The target is bacterial RNA pyrophosphohydrolase: MIDKSGYRANVAIVLLNKQNRVFWGQRRNRTSWQFPQGGVDTGETPLQAMYRELHEEIGLRPQDVEVIASTRDWYKYDIPDSLVRTKEPICIGQKQKWFLLKLKSPESYIDLDANDSPEFDNWRWVSYWYPINHVVYFKQEVYRKALTYFKEYIA

The starting minibinder is: SREEARRRILGEVRDLLIRRHAAARDIDPAGKAAALEELLFNSALAYDFAQDAALAYGGYESEEEMNEDIRSQLLRLAEDLASEGFGN

Predicted complex (target, then binder):
Amino acid sequence: MIDKSGYRANVAIVLLNKQNRVFWGQRRNRTSWQFPQGGVDTGETPLQAMYRELHEEIGLRPQDVEVIASTRDWYKYDIPDSLVRTKEPICIGQKQKWFLLKLKSPESYIDLDANDSPEFDNWRWVSYWYPINHVVYFKQEVYRKALTYFKEYIA
Amino acid sequence: SREEARRRILGEVRDLLIRRHAAARDIDPAGKAAALEELLFNSALAYDFAQDAALAYGGYESEEEMNEDIRSQLLRLAEDLASEGFGN
């Protein structure tokens, strides 16, 4: 869903294990890695979208996690001008609500094959700050902003 | 296939970046090599982003049209990144 300003509404998930390392997923048939994320559908709240994406991408249910924090404002990033589509709809960037989760269930419950169209085909726990320098360059600042905000909620 | 298209397009981006790297002057060799590696890495990630957008929003009459749009986006991005990274 793209708003009138050209931003696609999106949710992103920072999932912690007991050691406060973060889930880092490898895109199916790609070299790229990212946090779980997805668009907010029409009629869906960001929280609802977050739980749907959590299940679709990594197979976890609401009872498998604890929501530690979420962002109040949309965190926006612009995409490079060269990557803006010439065909409708025009998207100039994304606006994201971020969620900090703690895994409560055994990590064996993580299931990348929970649906017919897996987003990830590999995953690992990485150190908390690692993703900032390993996501595509035009997402690095929004990752830094979200991870910096969430850091105060982590004991 | 989509994997074949990805390999082809990123191969063209690689060829472009290598030519711009070779044409770069007045940059120390180690810094120049590091810049090339960073640009190649980000190009692969940008391809994946562009393909996601194309599949999510569509508007193409064929996969070939979609891939050509992605190719155009990636080559233009590579030109911009090379200008910033190599000063040429």
């Amino acid at each position: 869903m793209i708003d009138k300003s050209g931003y696609r509404a999106n949710v992103a998930i920072v999932l912690l294990n007991k050691q406060n390392r973060v889930f880092w997923g490898q895109r199916r048939n790609r070299t790229s890695w990212q946090f779980p994320q997805g668009g907010v559908d029409t009629g869906e709240t960001p929280l609802q979208a977050m739980y749907r994406e959590l299940h679709e991408e990594i197979g976890l249910r609401p009872q498998d996690v604890e929501v530690i924090a979420s962002t109040r404002d949309w965190y926006k990033y612009d995409i490079p001008d060269s990557l803006v589509r010439t065909k409708e709809p025009i998207c100039i960037g994304q606006k994201q609500k971020w969620f900090l989760l703690k895994l409560k269930s055994p990590e064996s419950y993580i299931d990348l094959d929970a649906n017919d169209s897996p987003e990830f085909d590999n995953w690992r726990w990485v150190s908390y700050w690692y993703p900032i320098n390993h996501v595509v360059y035009f997402k690095q600042e929004v990752y830094r902003k979200a991870l910096t905000y969430f850091k105060e909620y982590i004991a | 296939s989509r994997e074949e298209a990805r390999r082809r397009i990123l191969g063209e981006v690689r060829d472009l970046l290598i030519r711009r790297h070779a044409a770069a002057r007045d940059i120390d060799p180690a810094g120049k090599a590091a810049a090339l590696e960073e640009l190649l890495f980000n190009s692969a990630l940008a391809y994946d982003f562009a393909q996601d957008a194309a599949l999510a929003y569509g508007g193409y009459e064929s996969e070939e049209e979609m891939n050509e749009d992605i190719r155009s986006q990636l080559l233009r991005l590579a030109e911009d990144l090379a200008s910033e990274g190599f000063g040429n």

Every structure and outcome here is computed, and none has been checked by experiment.

## E65M and L77F

Does the E65M/L77F mutant hold onto the target as well as our first reference, the starting design? No, it is predicted to hold on less well. Met65 gives up the salt bridge to target Lys87. Phe77 reaches target Tyr137, but binder Asn42 loses its hydrogen bond to that residue's backbone. Either mutation could be responsible.

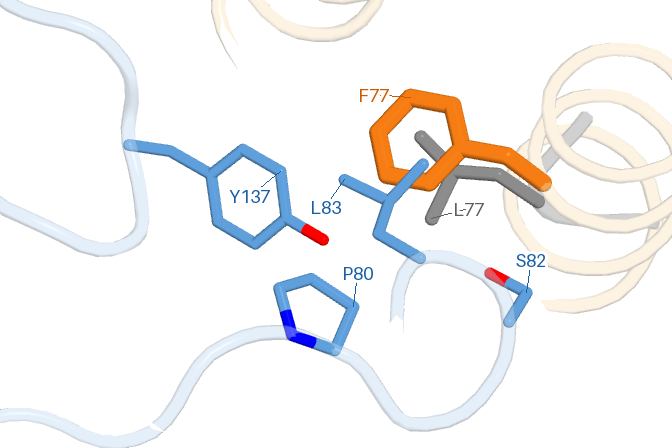
L77F beside target Pro80, Ser82, Leu83 and Tyr137, with the old side chain gray, the new one orange and the target blue. Each close-up shows one of several predicted models, with close polar atoms joined by dashes; a bond that most other predictions lack is treated as absent in the text.

## E65D and R76E

Should E65D and R76E go into affinity maturation? No; they seem to undermine predicted binding severely. In the reference, Glu65 pairs with target Lys87 and Arg76 hydrogen-bonds to the backbone of target Ser82. Shortening one side chain and reversing the other's charge may disrupt both links, but the mutant cannot be placed reliably.

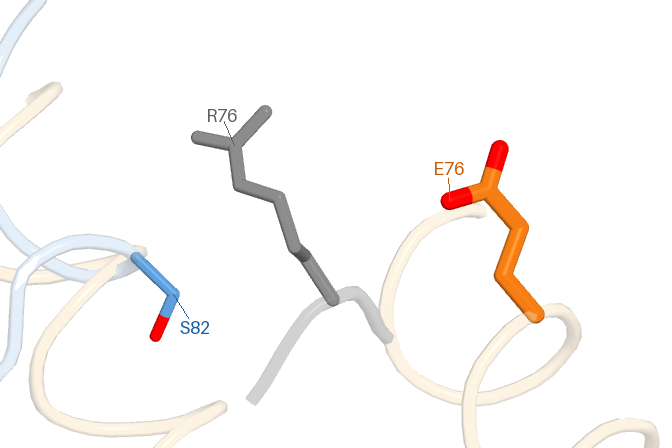
R76E near target Ser82, overlaid on the reference pose.

## D52L and R76E

Do D52L and R76E render the binder less effective? Yes, far less in the prediction, which finds no convincing binding arrangement. Leucine cannot replace binder Asp52's salt bridge to target Arg27. R76E is again a suspect, though we have not seen it alone.

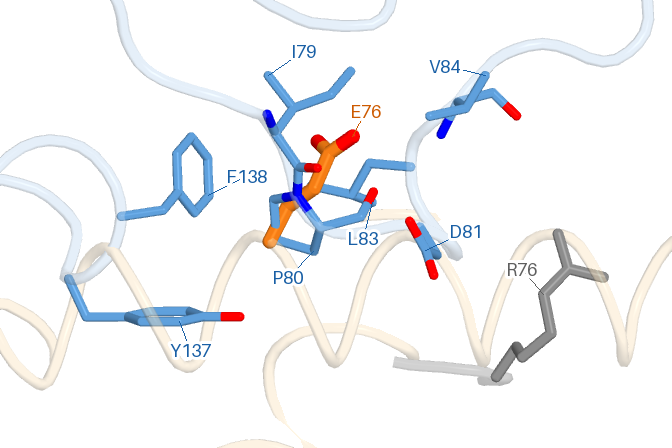
R76E on the reference pose, with target residues including Pro80, Asp81 and Leu83.

## G59Y and Y60Q

Does the G59Y/Y60Q mutant keep its grip? No, its predicted grip is much weaker and its position uncertain. In the reference loop, Tyr60 hydrogen-bonds to target Arg85 and rests against target Lys87, which binder Gly59 just grazes. The loop may need glycine's flexibility, tyrosine's ring, or both.

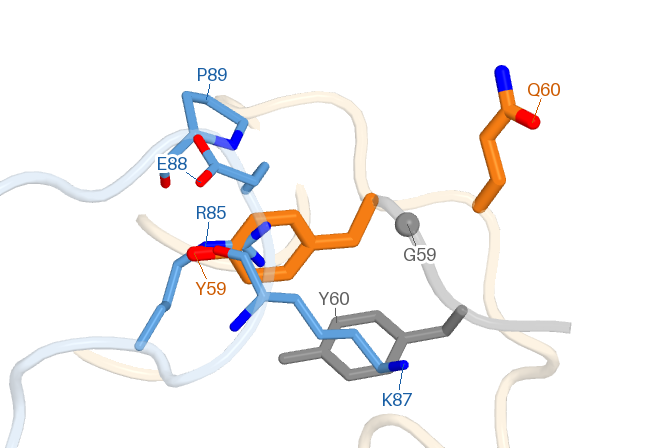
G59Y and Y60Q on the reference pose, near target Arg85, Lys87, Glu88 and Pro89.

## N42I and Y57T

Should we carry N42I and Y57T forward? They are optional; predicted binding is about the same, so the reference stays. Ile42 still touches target Tyr137 but loses the backbone hydrogen bond. Thr57 keeps a hydrogen bond to target Arg8, and binder Gly59 gains one to target Lys87, perhaps compensating.

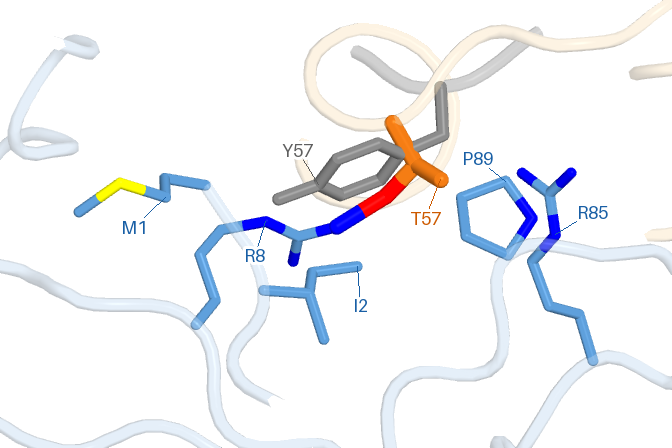
Y57T among target Met1, Ile2, Arg8, Arg85 and Pro89.

## R6Y and Y60R

Do R6Y and Y60R make the binder less effective? Yes, predicted binding falls sharply, and no trustworthy complex emerges. Replacing binder Arg6 removes a like charge near target Arg30, but Y60R puts a positive charge where tyrosine met target Arg85 and Lys87. Repulsion there may outweigh any relief.

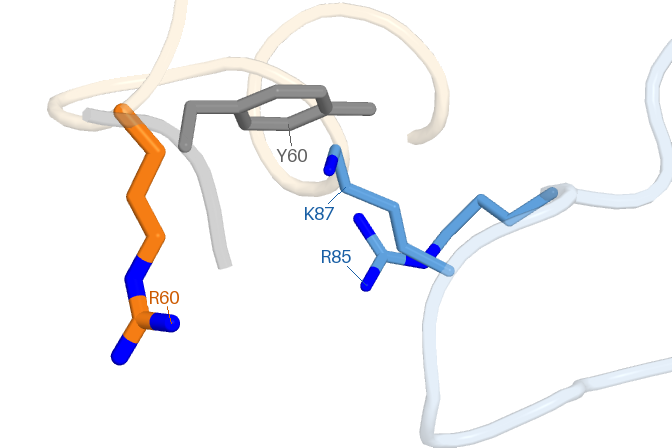
Y60R overlaid on the reference pose, beside target Arg85 and Lys87.

## N42Q and L77A

Does the N42Q/L77A mutant hold on as well as before? Yes, and far better by prediction, so it becomes the reference. The longer Gln42 hydrogen-bonds to the backbone of target Val135 as well as Tyr137. Ala77 lets go of target Pro80 but still meets Leu83, while binder Asp48 trades its salt bridge with target Arg30 for backbone hydrogen bonds to target Thr31 and Ser32. Together, the mutations may let the binder seat better.

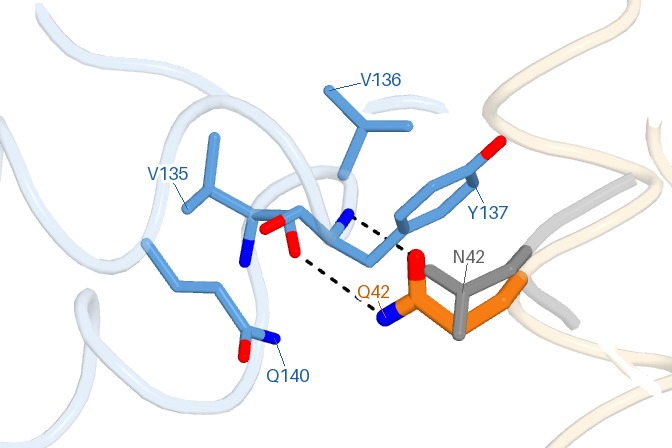
N42Q with target Val135, Val136, Tyr137 and Gln140.

## F41I and A77R

Do F41I and A77R belong in affinity maturation? No; they seem to damage predicted binding badly, leaving no dependable pose. In the reference, Phe41 only brushes target His134, and Ala77 lies against target Leu83. A long, charged arginine may suit that hydrophobic spot poorly, though F41I could contribute.

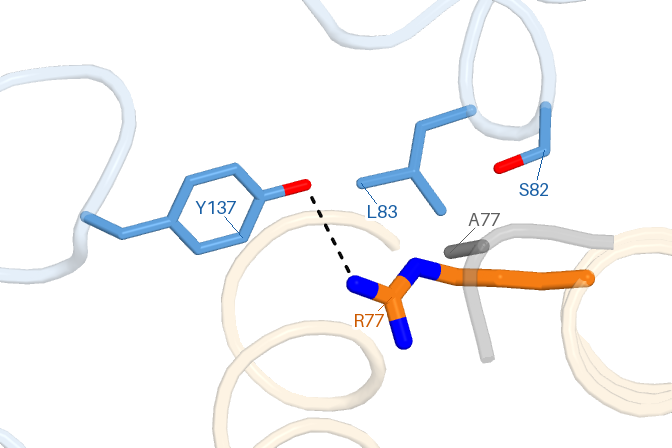
A77R near target Ser82, Leu83 and Tyr137.

## A56F and D69E

Do A56F and D69E render the binder less effective? No, it is predicted to be more effective, and becomes the reference. Where alanine had no steady partner, Phe56 lies against target Arg8, which binder Tyr57 releases. Glu69 keeps the hydrogen bond to target Thr86 and also reaches its backbone. Both the ring against arginine and the longer acid plausibly help.

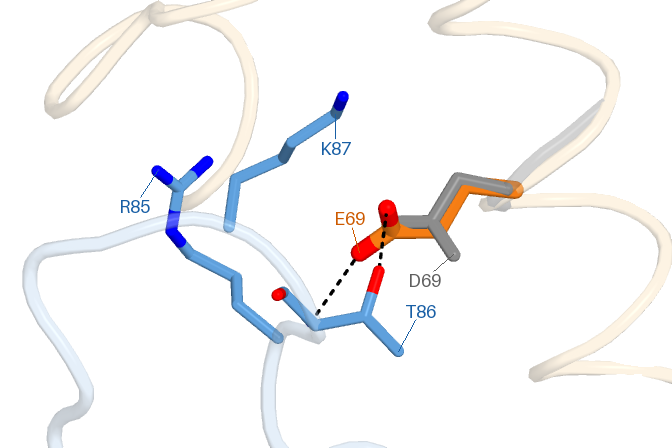
D69E beside target Arg85, Thr86 and Lys87.

## A35I and A53Q

Does the A35I/A53Q mutant still hold onto the target as well? Yes, and even better in the model, making it the reference. Binder position 35 has no steady contact before or after. Ala53 skimmed target Arg85, and Gln53 also skims target Ile79 and Cys91. Binder Phe41 and Tyr57 gain packing against target His134 and Cys91, respectively, but the mutated residues' own contacts explain little.

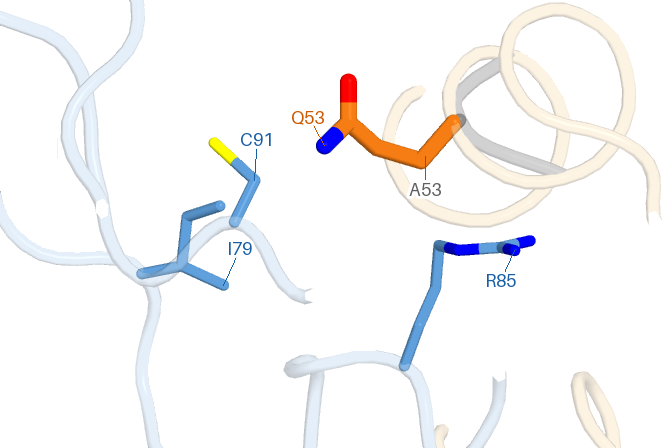
A53Q with target Ile79, Arg85 and Cys91.

## L45E and A54Q

Should L45E and A54Q be kept? No; they seem to undermine predicted binding. Gln54 gains a hydrogen bond to target Arg85, but Glu45 loses leucine's contact with target Val135, and binder Asp48 loses its hydrogen bonds to the target backbone. A charge beside the target's valines is a likely cost.

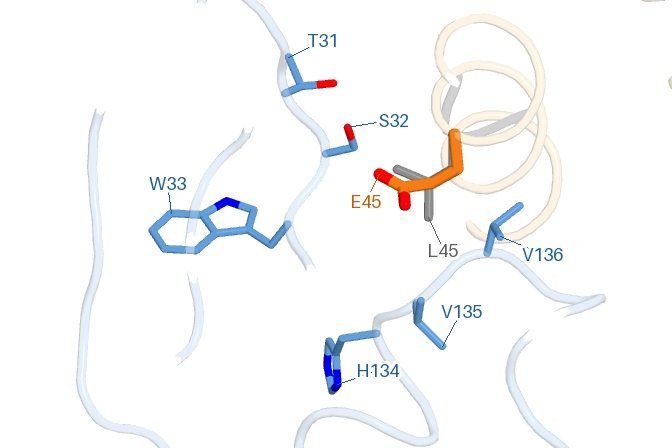
L45E among target residues including Ser32, Val135 and Val136.

## F56Y and L74M

Do F56Y and L74M make the binder less effective? No; it is predicted to be about equally effective, and the reference stands. Tyr56 meets target Arg8 as phenylalanine did, and Met74, like leucine, hardly reaches target Leu83. Both swaps largely preserve the local chemistry.

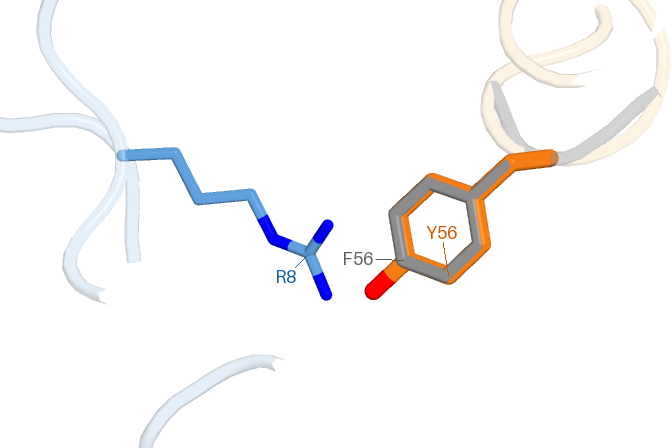
F56Y beside target Arg8.

## Q42I and G59W

Does the Q42I/G59W mutant hold on as firmly as the reference? No, far less firmly by prediction, with no reliable placement. Isoleucine cannot make Gln42's hydrogen bonds to the target backbone, and tryptophan may strain the binder's loop near target Lys87. Ile42 was tolerated earlier, but in place of asparagine and with a different partner mutation, so the blame remains unsettled.

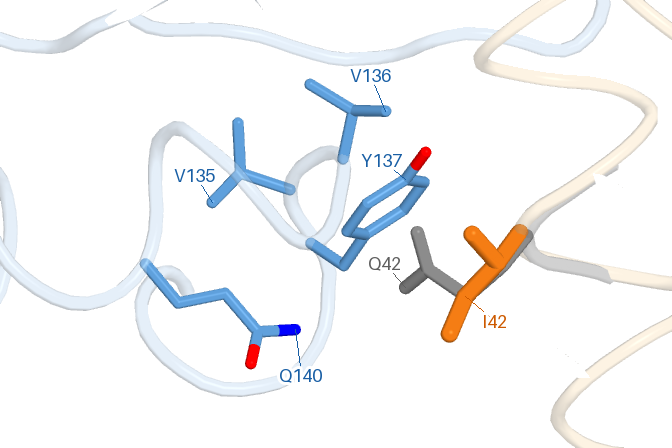
Q42I on the reference pose, near target Val135, Val136, Tyr137 and Gln140.

## Q51L and Q53M

Should Q51L and Q53M go into affinity maturation? They are optional; predicted binding seems unaffected, and we keep the reference. Leu51 replaces a hydrogen bond to target Arg30 with packing, and Met53 settles against target Cys91, which glutamine only grazed. Nonpolar contact may offset the lost bond.

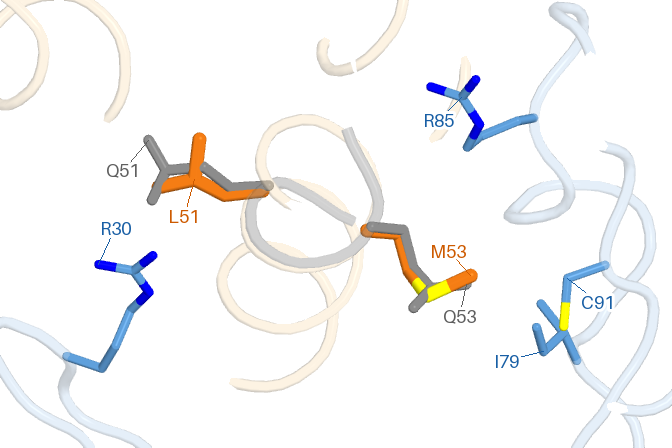
Q53M and Q51L with target Arg30, Ile79, Arg85 and Cys91.

## Q51L and E84A

Do Q51L and E84A leave the binder less effective? No; computed binding is about equal, so the reference is unchanged. Leu51 again leans on target Arg30, and binder position 84 has no steady partner either way. The hydrogen bond from binder Gln51 looks dispensable.

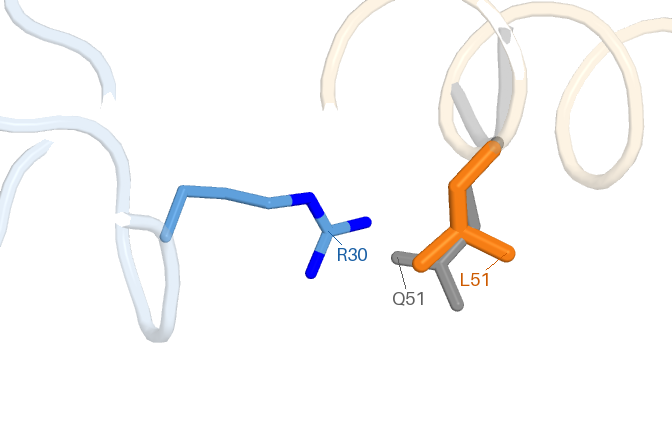
Q51L beside target Arg30.

## L45K and F49Y

Does the L45K/F49Y mutant grip as well as before? No, it is predicted to grip far less well. Lys45 hydrogen-bonds to the backbone of target His134 but abandons leucine's packing against target Ser32 and Val135. Tyr49 keeps target Ile79 and Phe138 but loses Lys139. Added polarity at either site may spoil a largely hydrophobic fit.

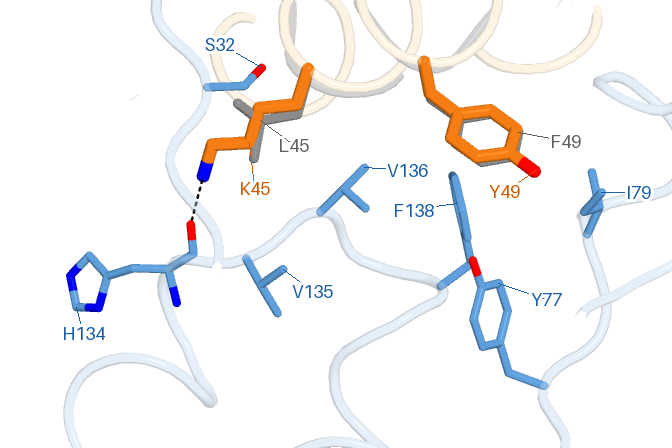
L45K and F49Y among target residues including Ile79, His134, Val136 and Phe138.

## L45H and Y57Q

Should we take L45H and Y57Q forward? No; they seem to weaken predicted binding greatly. His45 keeps leucine's neighbours, though binder Asp48 loses its hydrogen bonds to the target backbone. Gln57 retains target Arg85 but loses Ile2, Pro89 and Cys91. Either the more polar histidine or the missing tyrosine ring could matter.

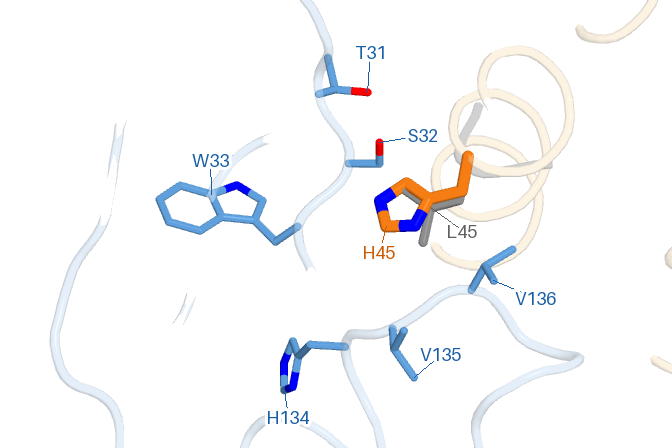
L45H near target residues including Thr31, Ser32, Val135 and Val136.

## What the target wants

The best design, predicted to bind far better than the start, carries A35I, N42Q, A53Q, A56F, D69E and L77A: SREEARRRILGEVRDLLIRRHAAARDIDPAGKAAILEELLFQSALAYDFAQDQALFYGGYESEEEMNEEIRSQLLRAAEDLASEGFGN

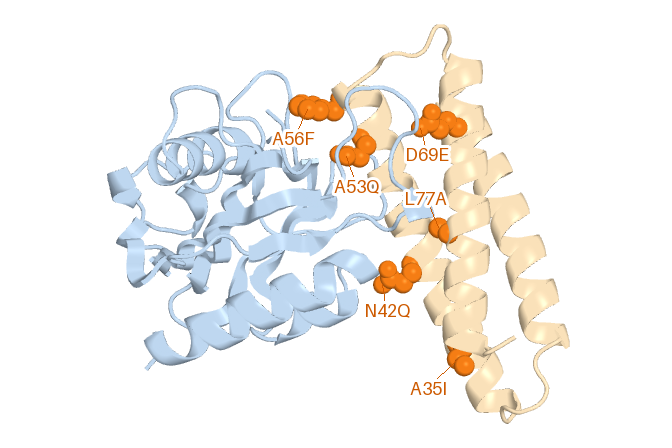
The final complex, with the target pale blue, the binder pale orange and side chains that differ from the start as orange spheres.

The binder's second helix carries much of the interface. There the predictions favor hydrophobic Leu45 against target Val135 and Val136, and Phe49 against target Ile79 and Phe138. They favor Gln42 and Asp48 for hydrogen bonds to the target backbone, and acidic Asp52 beside target Arg27 and Arg30. Binder position 56 accepts phenylalanine or tyrosine against target Arg8, while position 51 takes glutamine or leucine.

Beyond that helix, they favor the binder's Gly59 and Tyr60 in the loop, Glu65 for target Lys87, Glu69 for target Thr86, and a small Ala77 against target Leu83. They argue against charged or polar residues at binder position 45, bulky ones at 59, glutamate at 76, and phenylalanine or arginine at 77. Because the mutations come in pairs, each single-position preference remains an inference.